Designing a minibinder against a bacteriophage head-tail adaptor

The target was a bacteriophage head-tail adaptor from Alphaproteobacteria, and the sequence used may cover only one domain of it.

Target sequence: MSPVIDAGRLDQRLDHERPVETLDENGLMQVIWQPLGRLWAAVKVQGGQAAREAERPTARLSYALTLRSESDCIEGDRLHWKGRILDVVAVLPDGSDPRFIELLCSETRP

The site lay mostly on β-strands, where exposed nonpolar side chains sat among glutamates. The binder was a helical miniprotein of 94 residues.

Starting design: DELAALYDFRREMRERLRAIESGPGDISALIPLLAQFLKALRRIRRRLRREARRRRARREREPSPDAREEERLYRALRREYRRARRRLIRIYRA

Structure prediction before any mutation:
């Protein structure tokens, strides 16, 4: 039985950015993170059992995000969520529900 | 020196991917490794683009043998990344 997802469960707001490589007038390469707007998603932690304990911060987590299928998110984009930066590693095609797509993300930190 | 660093990186990535495949098979270990891999590929591509631009500015028609090998190795790394990503997707959906 397929899981039922409704739009009310996409309740997390993320700021969406895309890296654009540009050259300045001196020929030096720059990476500009172009804001592409806000996305609404369901966010699920993948792994890191200790991160689910309320009293323990964790260093790095992996996340599975569910977005509406109309979202324009691609691999290599980044998403800002609750002060964290999530790198989009994979955009999953052809899920069980065509209204939605899934992303696999990893938190990026120095 | 740059070429040796690329060979070392390829060896390291292969070893780390193999270790994940031999262990519990945990998707949560594969995701951050692939994120690291993708970031490294972007850095390598930027460097190779800079070097190509410098050769063009110096009016050099052909890349050196080392530069050609670096480009070939970069393409091989991209293929290895894509293969690992397909595996990640398969595991996640299983």

At the start, the binder's helix 2 reached from target S62 and S106 across to target E21, L23 and V31. Helix 3 lay against target E75, A90, L92, E102 and L104. No experiments informed this work, so all structures and binding effects are computational predictions.

In each step, a script made changes to the parent, meaning the best design so far. Changes came in groups, which limited what could be attributed to any one. Residues belong to the binder unless marked as the target's.

1. Y92Q and R93N changed the end of helix 3. Y92 had rested against target Q46, A64, L92, E102 and L104 and hydrogen-bonded to that glutamate. R93 had touched target L92 and P93, bonding to the proline's backbone. The pair was expected to reduce affinity greatly, and the parent stayed. The variant could not be placed reliably on the target. Two smaller polar side chains probably covered this largely nonpolar patch poorly.

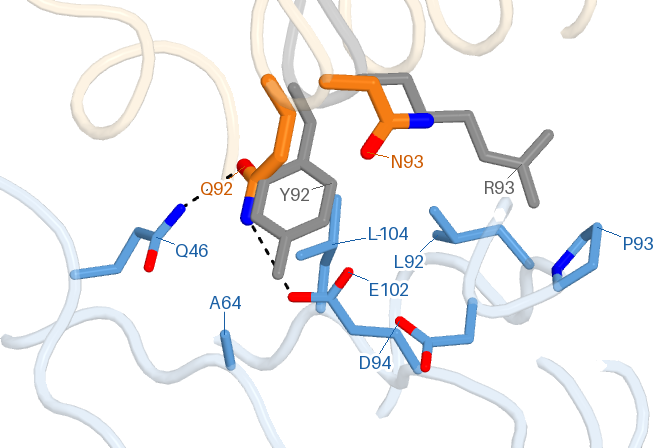
Y92Q and R93N near target Q46, L92, P93, E102 and L104, with old side chains gray, new ones orange and target residues blue. Each close-up shows one of several predicted models, with close polar atoms joined by dashes; the text goes by what most predictions agree on, which may be fewer bonds.

2. R46L, R50Q and Y92H came next. In helix 2, R46 had touched target E21 and V31 and R50 had lacked a steady partner, while Y92 sat as before. This combination was expected to enhance affinity and became the parent. L46 lay against target E21, M29, Q30 and V31, and Q50 met target L28 and M29, hydrogen-bonding to the latter's backbone. H92 retained contact with target L104 and the bond to target E102. Nearby, R42 gained target V31 and W33. Closer packing of helix 2 along the strands plausibly helped, although no single change could be credited.

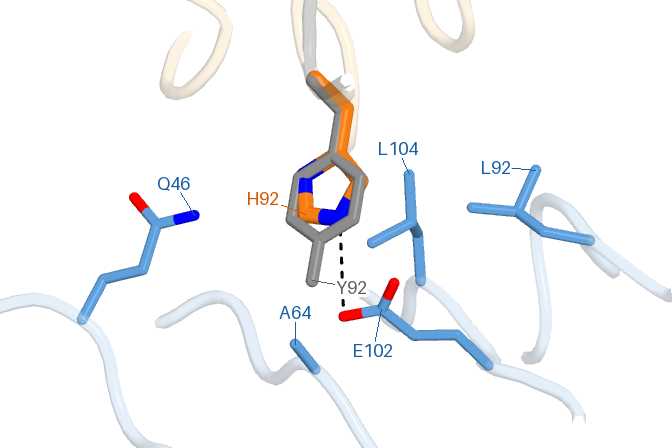
Y92H beside target Q46, A64, L92, E102 and L104.

3. R42V was paired with I89T. R42, in helix 2, had contacted target P19, V31 and W33 and bonded to the backbone of target G76. I89, in helix 3, had touched target L92. Reduced affinity was expected, so neither change was kept. T89 still reached the same leucine, but V42 only grazed target V31. Valine was probably too short to replace arginine's packing, and its side chain could not donate a hydrogen bond.

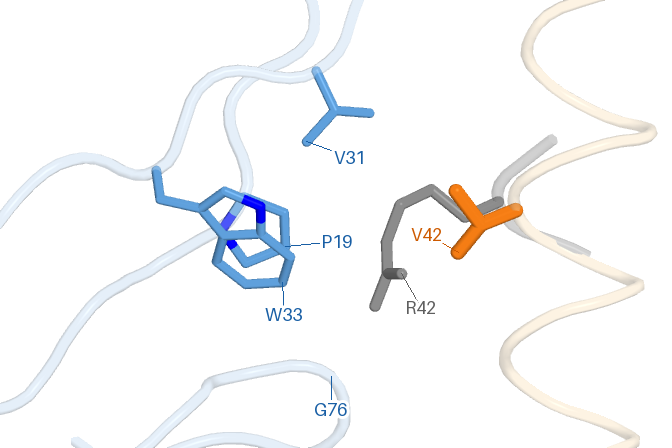
R42V with target P19, V31, W33 and G76.

4. R53H and R85T replaced two arginines. R53, in helix 2, had lain on target L23 and M29, and R85, in helix 3, had formed a salt bridge with target E75. The changes were expected to reduce affinity and were dropped. H53 kept only target L23, while T85 brushed target E75, V89 and A90. Thinning the contacts of both helices at once may have been the cost.

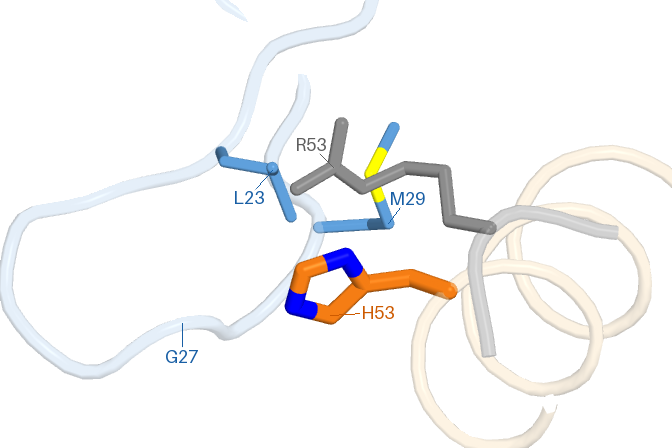
R53H near target L23, G27 and M29.

5. P32N and L38R both fell in helix 2, where P32 had skimmed target R60, S62 and S106 and L38 had leaned on target V89. With enhanced affinity expected, this variant became the parent. N32 hydrogen-bonded to target S106 and the backbone of target R60. R38 lay along target E75 and G76, bonding to the glutamate's backbone. S28 gained a bond to target S62, while Y81 lost its bond to the backbone of target V89. The new polar contacts likely suited these loop and strand edges, and removing proline may also have steadied the helix.

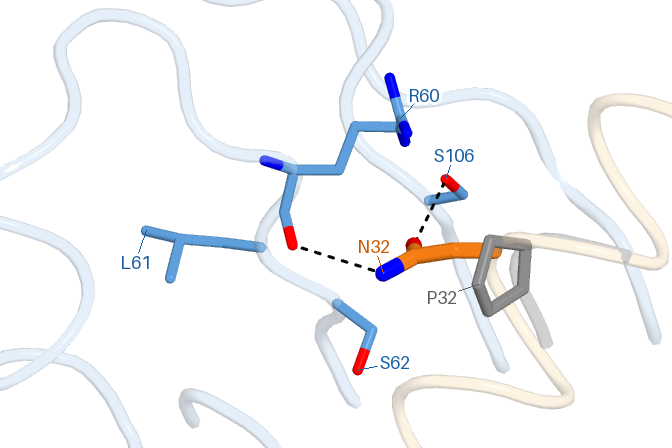
P32N among target R60, L61, S62 and S106.

6. M13I altered a helix 1 residue with no lasting target contact, and S28P replaced the serine bonded to target S62. Expected affinity was about the same, and the parent was retained. P28 rested on target Q46, and Y81 picked up target E75. The serine's bond appeared either dispensable or offset by this packing.

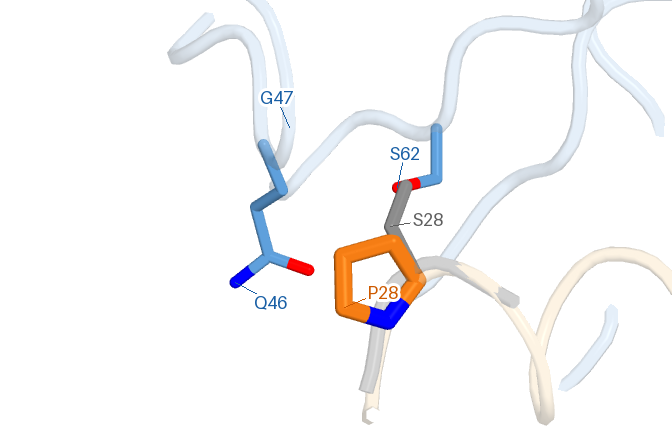
S28P beside target Q46, G47 and S62.

7. R47Q and R85V followed. R47, in helix 2, had no regular partner, whereas R85 had touched target A90 and paired with target E75. The step was expected to leave affinity much as it was and was not adopted. Q47 stayed out of contact, V85 made only glancing contacts, and R38 lost its backbone bond. However, I31 gained target V89 and I89 gained target L92, which may have compensated for the missing salt bridge.

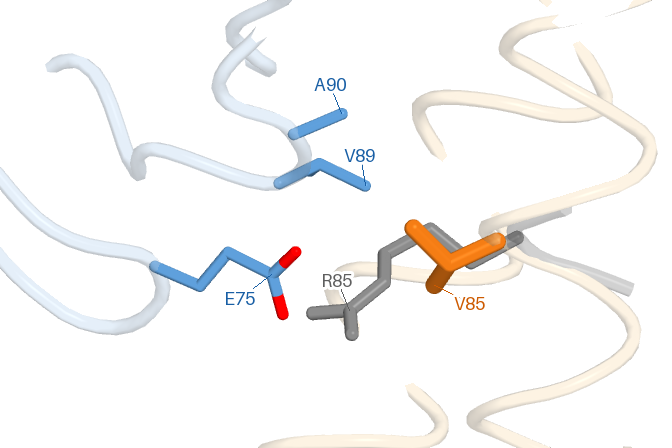
R85V with target E75, V89 and A90.

8. Q36D accompanied another try of R53H. Q36, in helix 2, had barely reached target R60, and R53 had covered target L23 and M29. No clear shift in affinity was expected, so the parent stood. D36 formed a salt bridge with target R60. H53 again kept only target L23, but R49 took up target M29. Histidine thus seemed tolerable here, as valine had at position 85, leaving step 4 without a clear single cause.

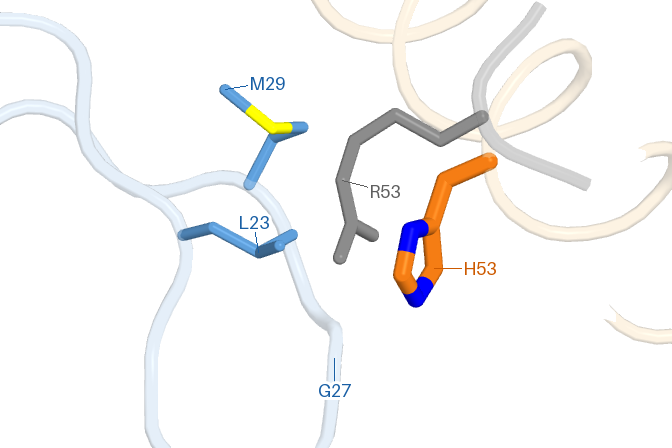
R53H alongside target L23, G27 and M29.

9. Q36D was then combined with R49K, replacing the glutamine near target R60 and a helix 2 arginine that had paired with target E21. Affinity was expected to hold roughly level, and the parent remained. D36 bridged to target R60 and K49 preserved the bridge to target E21, suggesting that either positive side chain could serve. Elsewhere, D26 gained a salt bridge with target R56, while R38, R45 and H92 each lost a contact. Extra charge pairs brought no evident net benefit.

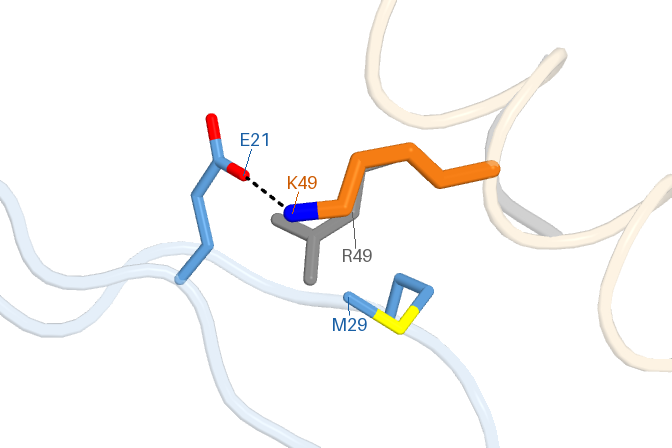
R49K near target E21 and M29.

10. S28E and L88E introduced glutamates where S28 had bonded to target S62 and where L88, in helix 3, had rested on target L104. A large reduction in affinity was expected, and both were discarded. No dependable bound arrangement emerged, so new contacts could not be read. Burying a charge against the target's leucine was a plausible penalty, though E28 may also have contributed.

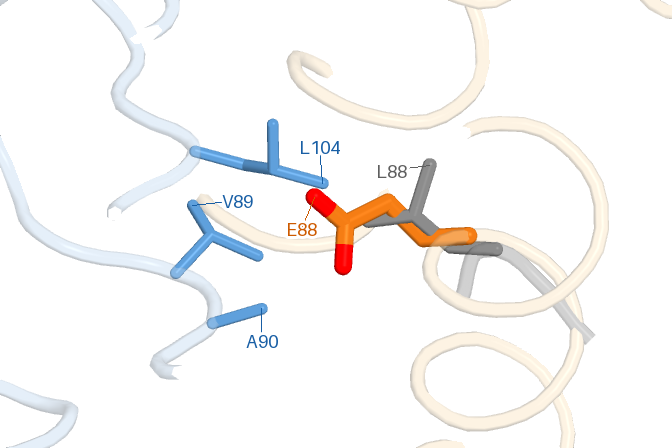
L88E, overlaid on the parent's pose, with target V89, A90 and L104.

11. R42P and R53K changed helix 2. R42 had engaged target P19, V31 and the G76 backbone, while R53 had spanned target L23 and M29. Together they were expected to reduce affinity sharply and were not kept. Neither new residue held a steady contact, and R45 lost its salt bridge with target E21. Beyond removing arginine's reach, a mid-helix proline may have distorted the backbone.

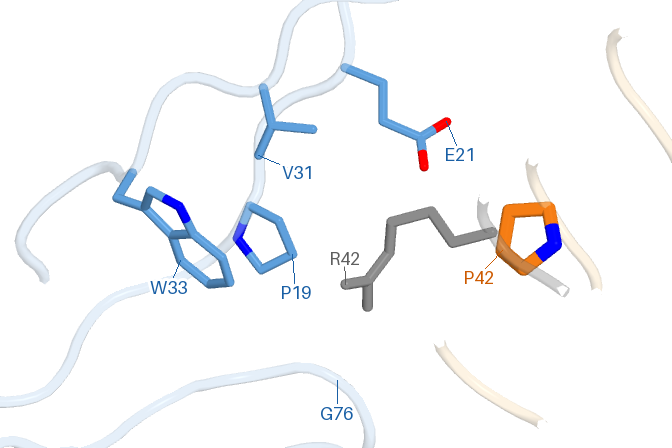
R42P among target P19, E21, V31, W33 and G76.

12. R38M, L46I and Y81E were made together. R38 had contacted target E75 and G76, L46 had touched target E21 and V31, and Y81, in helix 3, had grazed target V89. Little difference in affinity was expected, and the parent continued. M38 met target E75 and V89, I46 kept leucine's partners and added target M29, and E81 had no steady contact. R85 gained a bond to the backbone of target V89. Similar bulk at positions 38 and 46 probably preserved the fit.

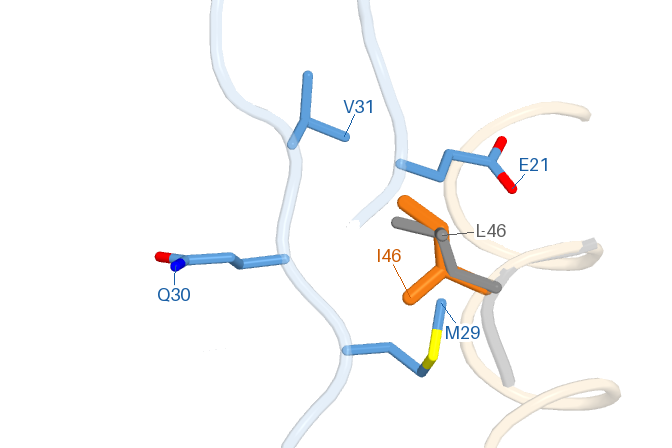
L46I against target E21, M29, Q30 and V31.

13. I27F, I31T and R42H all lay in helix 2. I27 had brushed target Q46, I31 had nestled among target S62, L104, C105 and S106, and R42 had reached target P19, V31 and G76. The trio was expected to reduce affinity substantially and was set aside. F27 packed against target Q46 and L104, but T31 kept only the two serines. H42 touched target V31 and bonded to target E21, giving up arginine's other partners. Losses at positions 31 and 42 likely outweighed the gains.

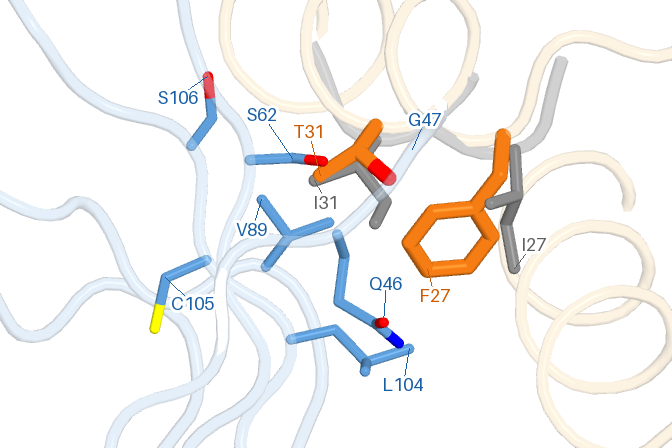
I31T and I27F near target Q46, S62, L104, C105 and S106.

14. L88A and R93L altered helix 3, where L88 had touched target L104 and R93 had touched target L92. The expected effect on affinity was negligible, so the parent was kept. A88 fell out of contact, L93 retained arginine's partner, and I31 gained target V89. Since leucine 88 seemed dispensable here, step 10 more likely reflected the added glutamates than the lost packing.

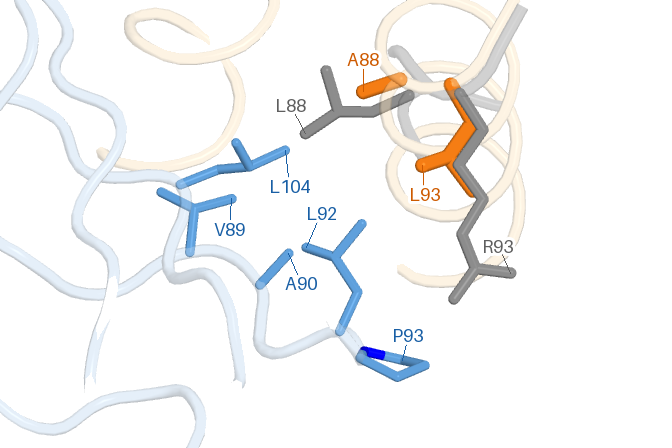
R93L and L88A with target V89, A90, L92, P93 and L104.

15. I27R, A35E and L46V returned to helix 2. I27 had lightly touched target Q46, A35 had skimmed target V89 and S106, and L46 had lain on target E21 and V31. Greatly reduced affinity was expected, and the parent stayed. R27 remained marginal, while V46 exchanged target V31 for target M29. E35 pressed on alanine's former neighbors and bridged to target R60, but also sat close to target D87. Repulsion between these acids, perhaps with valine's shorter reach, offered a likely explanation.

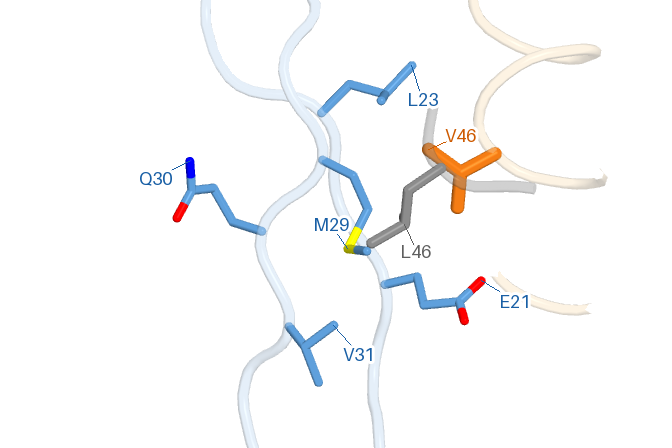
L46V beside target E21, L23, M29, Q30 and V31.

16. R49V and I89A replaced an arginine paired with target E21 and an isoleucine resting on target A90. This step was expected to reduce affinity and was not carried forward. V49 touched target M29 instead, and A89 met target L92. Amid other shifts, R45 and L46 lost some packing. Given the tolerance for lysine in step 9, losing the positive charge at 49 was a reasonable suspect, though I89A could not be excluded.

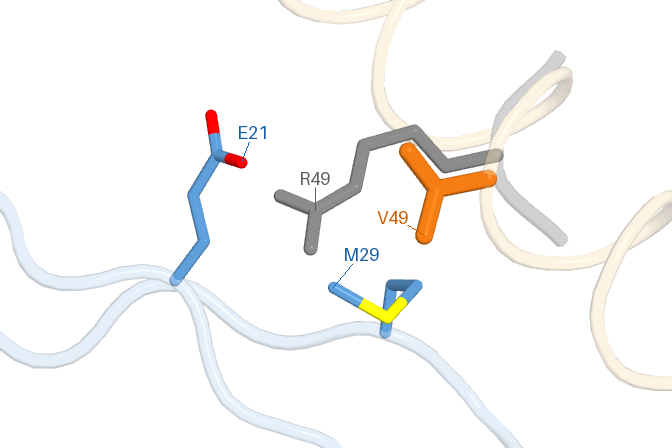
R49V with target E21 and M29.

17. R38P, R49E and R85M replaced arginines that had bonded, respectively, to the target's E75 backbone, E21 side chain and E75 side chain. A steep reduction in affinity was expected, leaving the parent in place. P38 and E49 made no lasting contact, M85 lay on target V89 and A90, and R42 shifted to pair with target E21. A proline within the helix and an acid facing a target glutamate were both plausible causes.

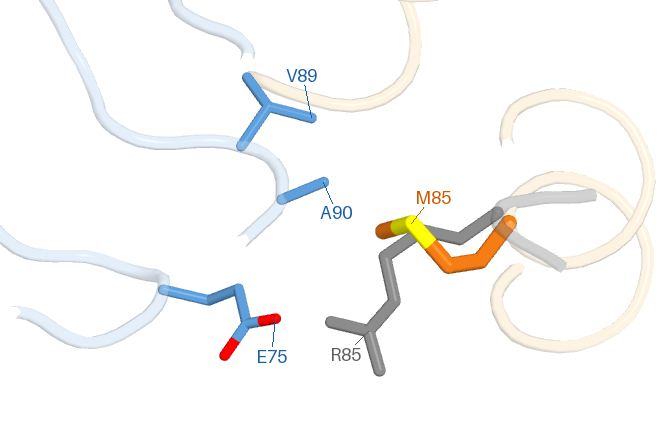
R85M near target E75, V89 and A90.

The best design overall came from step 5. It carried P32N, L38R, R46L, R50Q and Y92H, which together were expected to enhance affinity over the start, and its modelled interface was a confident one.

Final design: DELAALYDFRREMRERLRAIESGPGDISALINLLAQFRKALRRIRLRLRQEARRRRARREREPSPDAREEERLYRALRREYRRARRRLIRIHRA

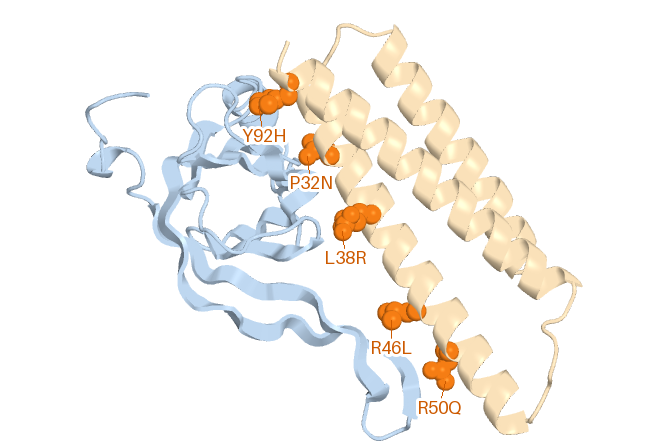
The whole final complex, with the target pale blue, the binder pale orange and side chains that differ from the start as orange spheres.

The predictions favored a binder whose helix 2 carried most of the interface. That meant nonpolar bulk at 31 against target L104 and C105, leucine or isoleucine at 46 against target V31, and a long side chain, arginine or methionine, at 38. Amides at 32 and 50 supplied hydrogen bonds to the target's backbone, and positive residues at 45 and 49 faced target E21. Every variant that replaced R42 had lower predicted affinity, although each included other changes.

On helix 3, the predictions favored a hydrogen-bonding ring at 92, histidine or tyrosine, beside target E102 and L104, while positions 85, 88 and 93 accepted some nonpolar replacements. With the same caution about grouped changes, they argued against proline at 38 or 42, and against glutamate near target E21 or D87 or facing target L104.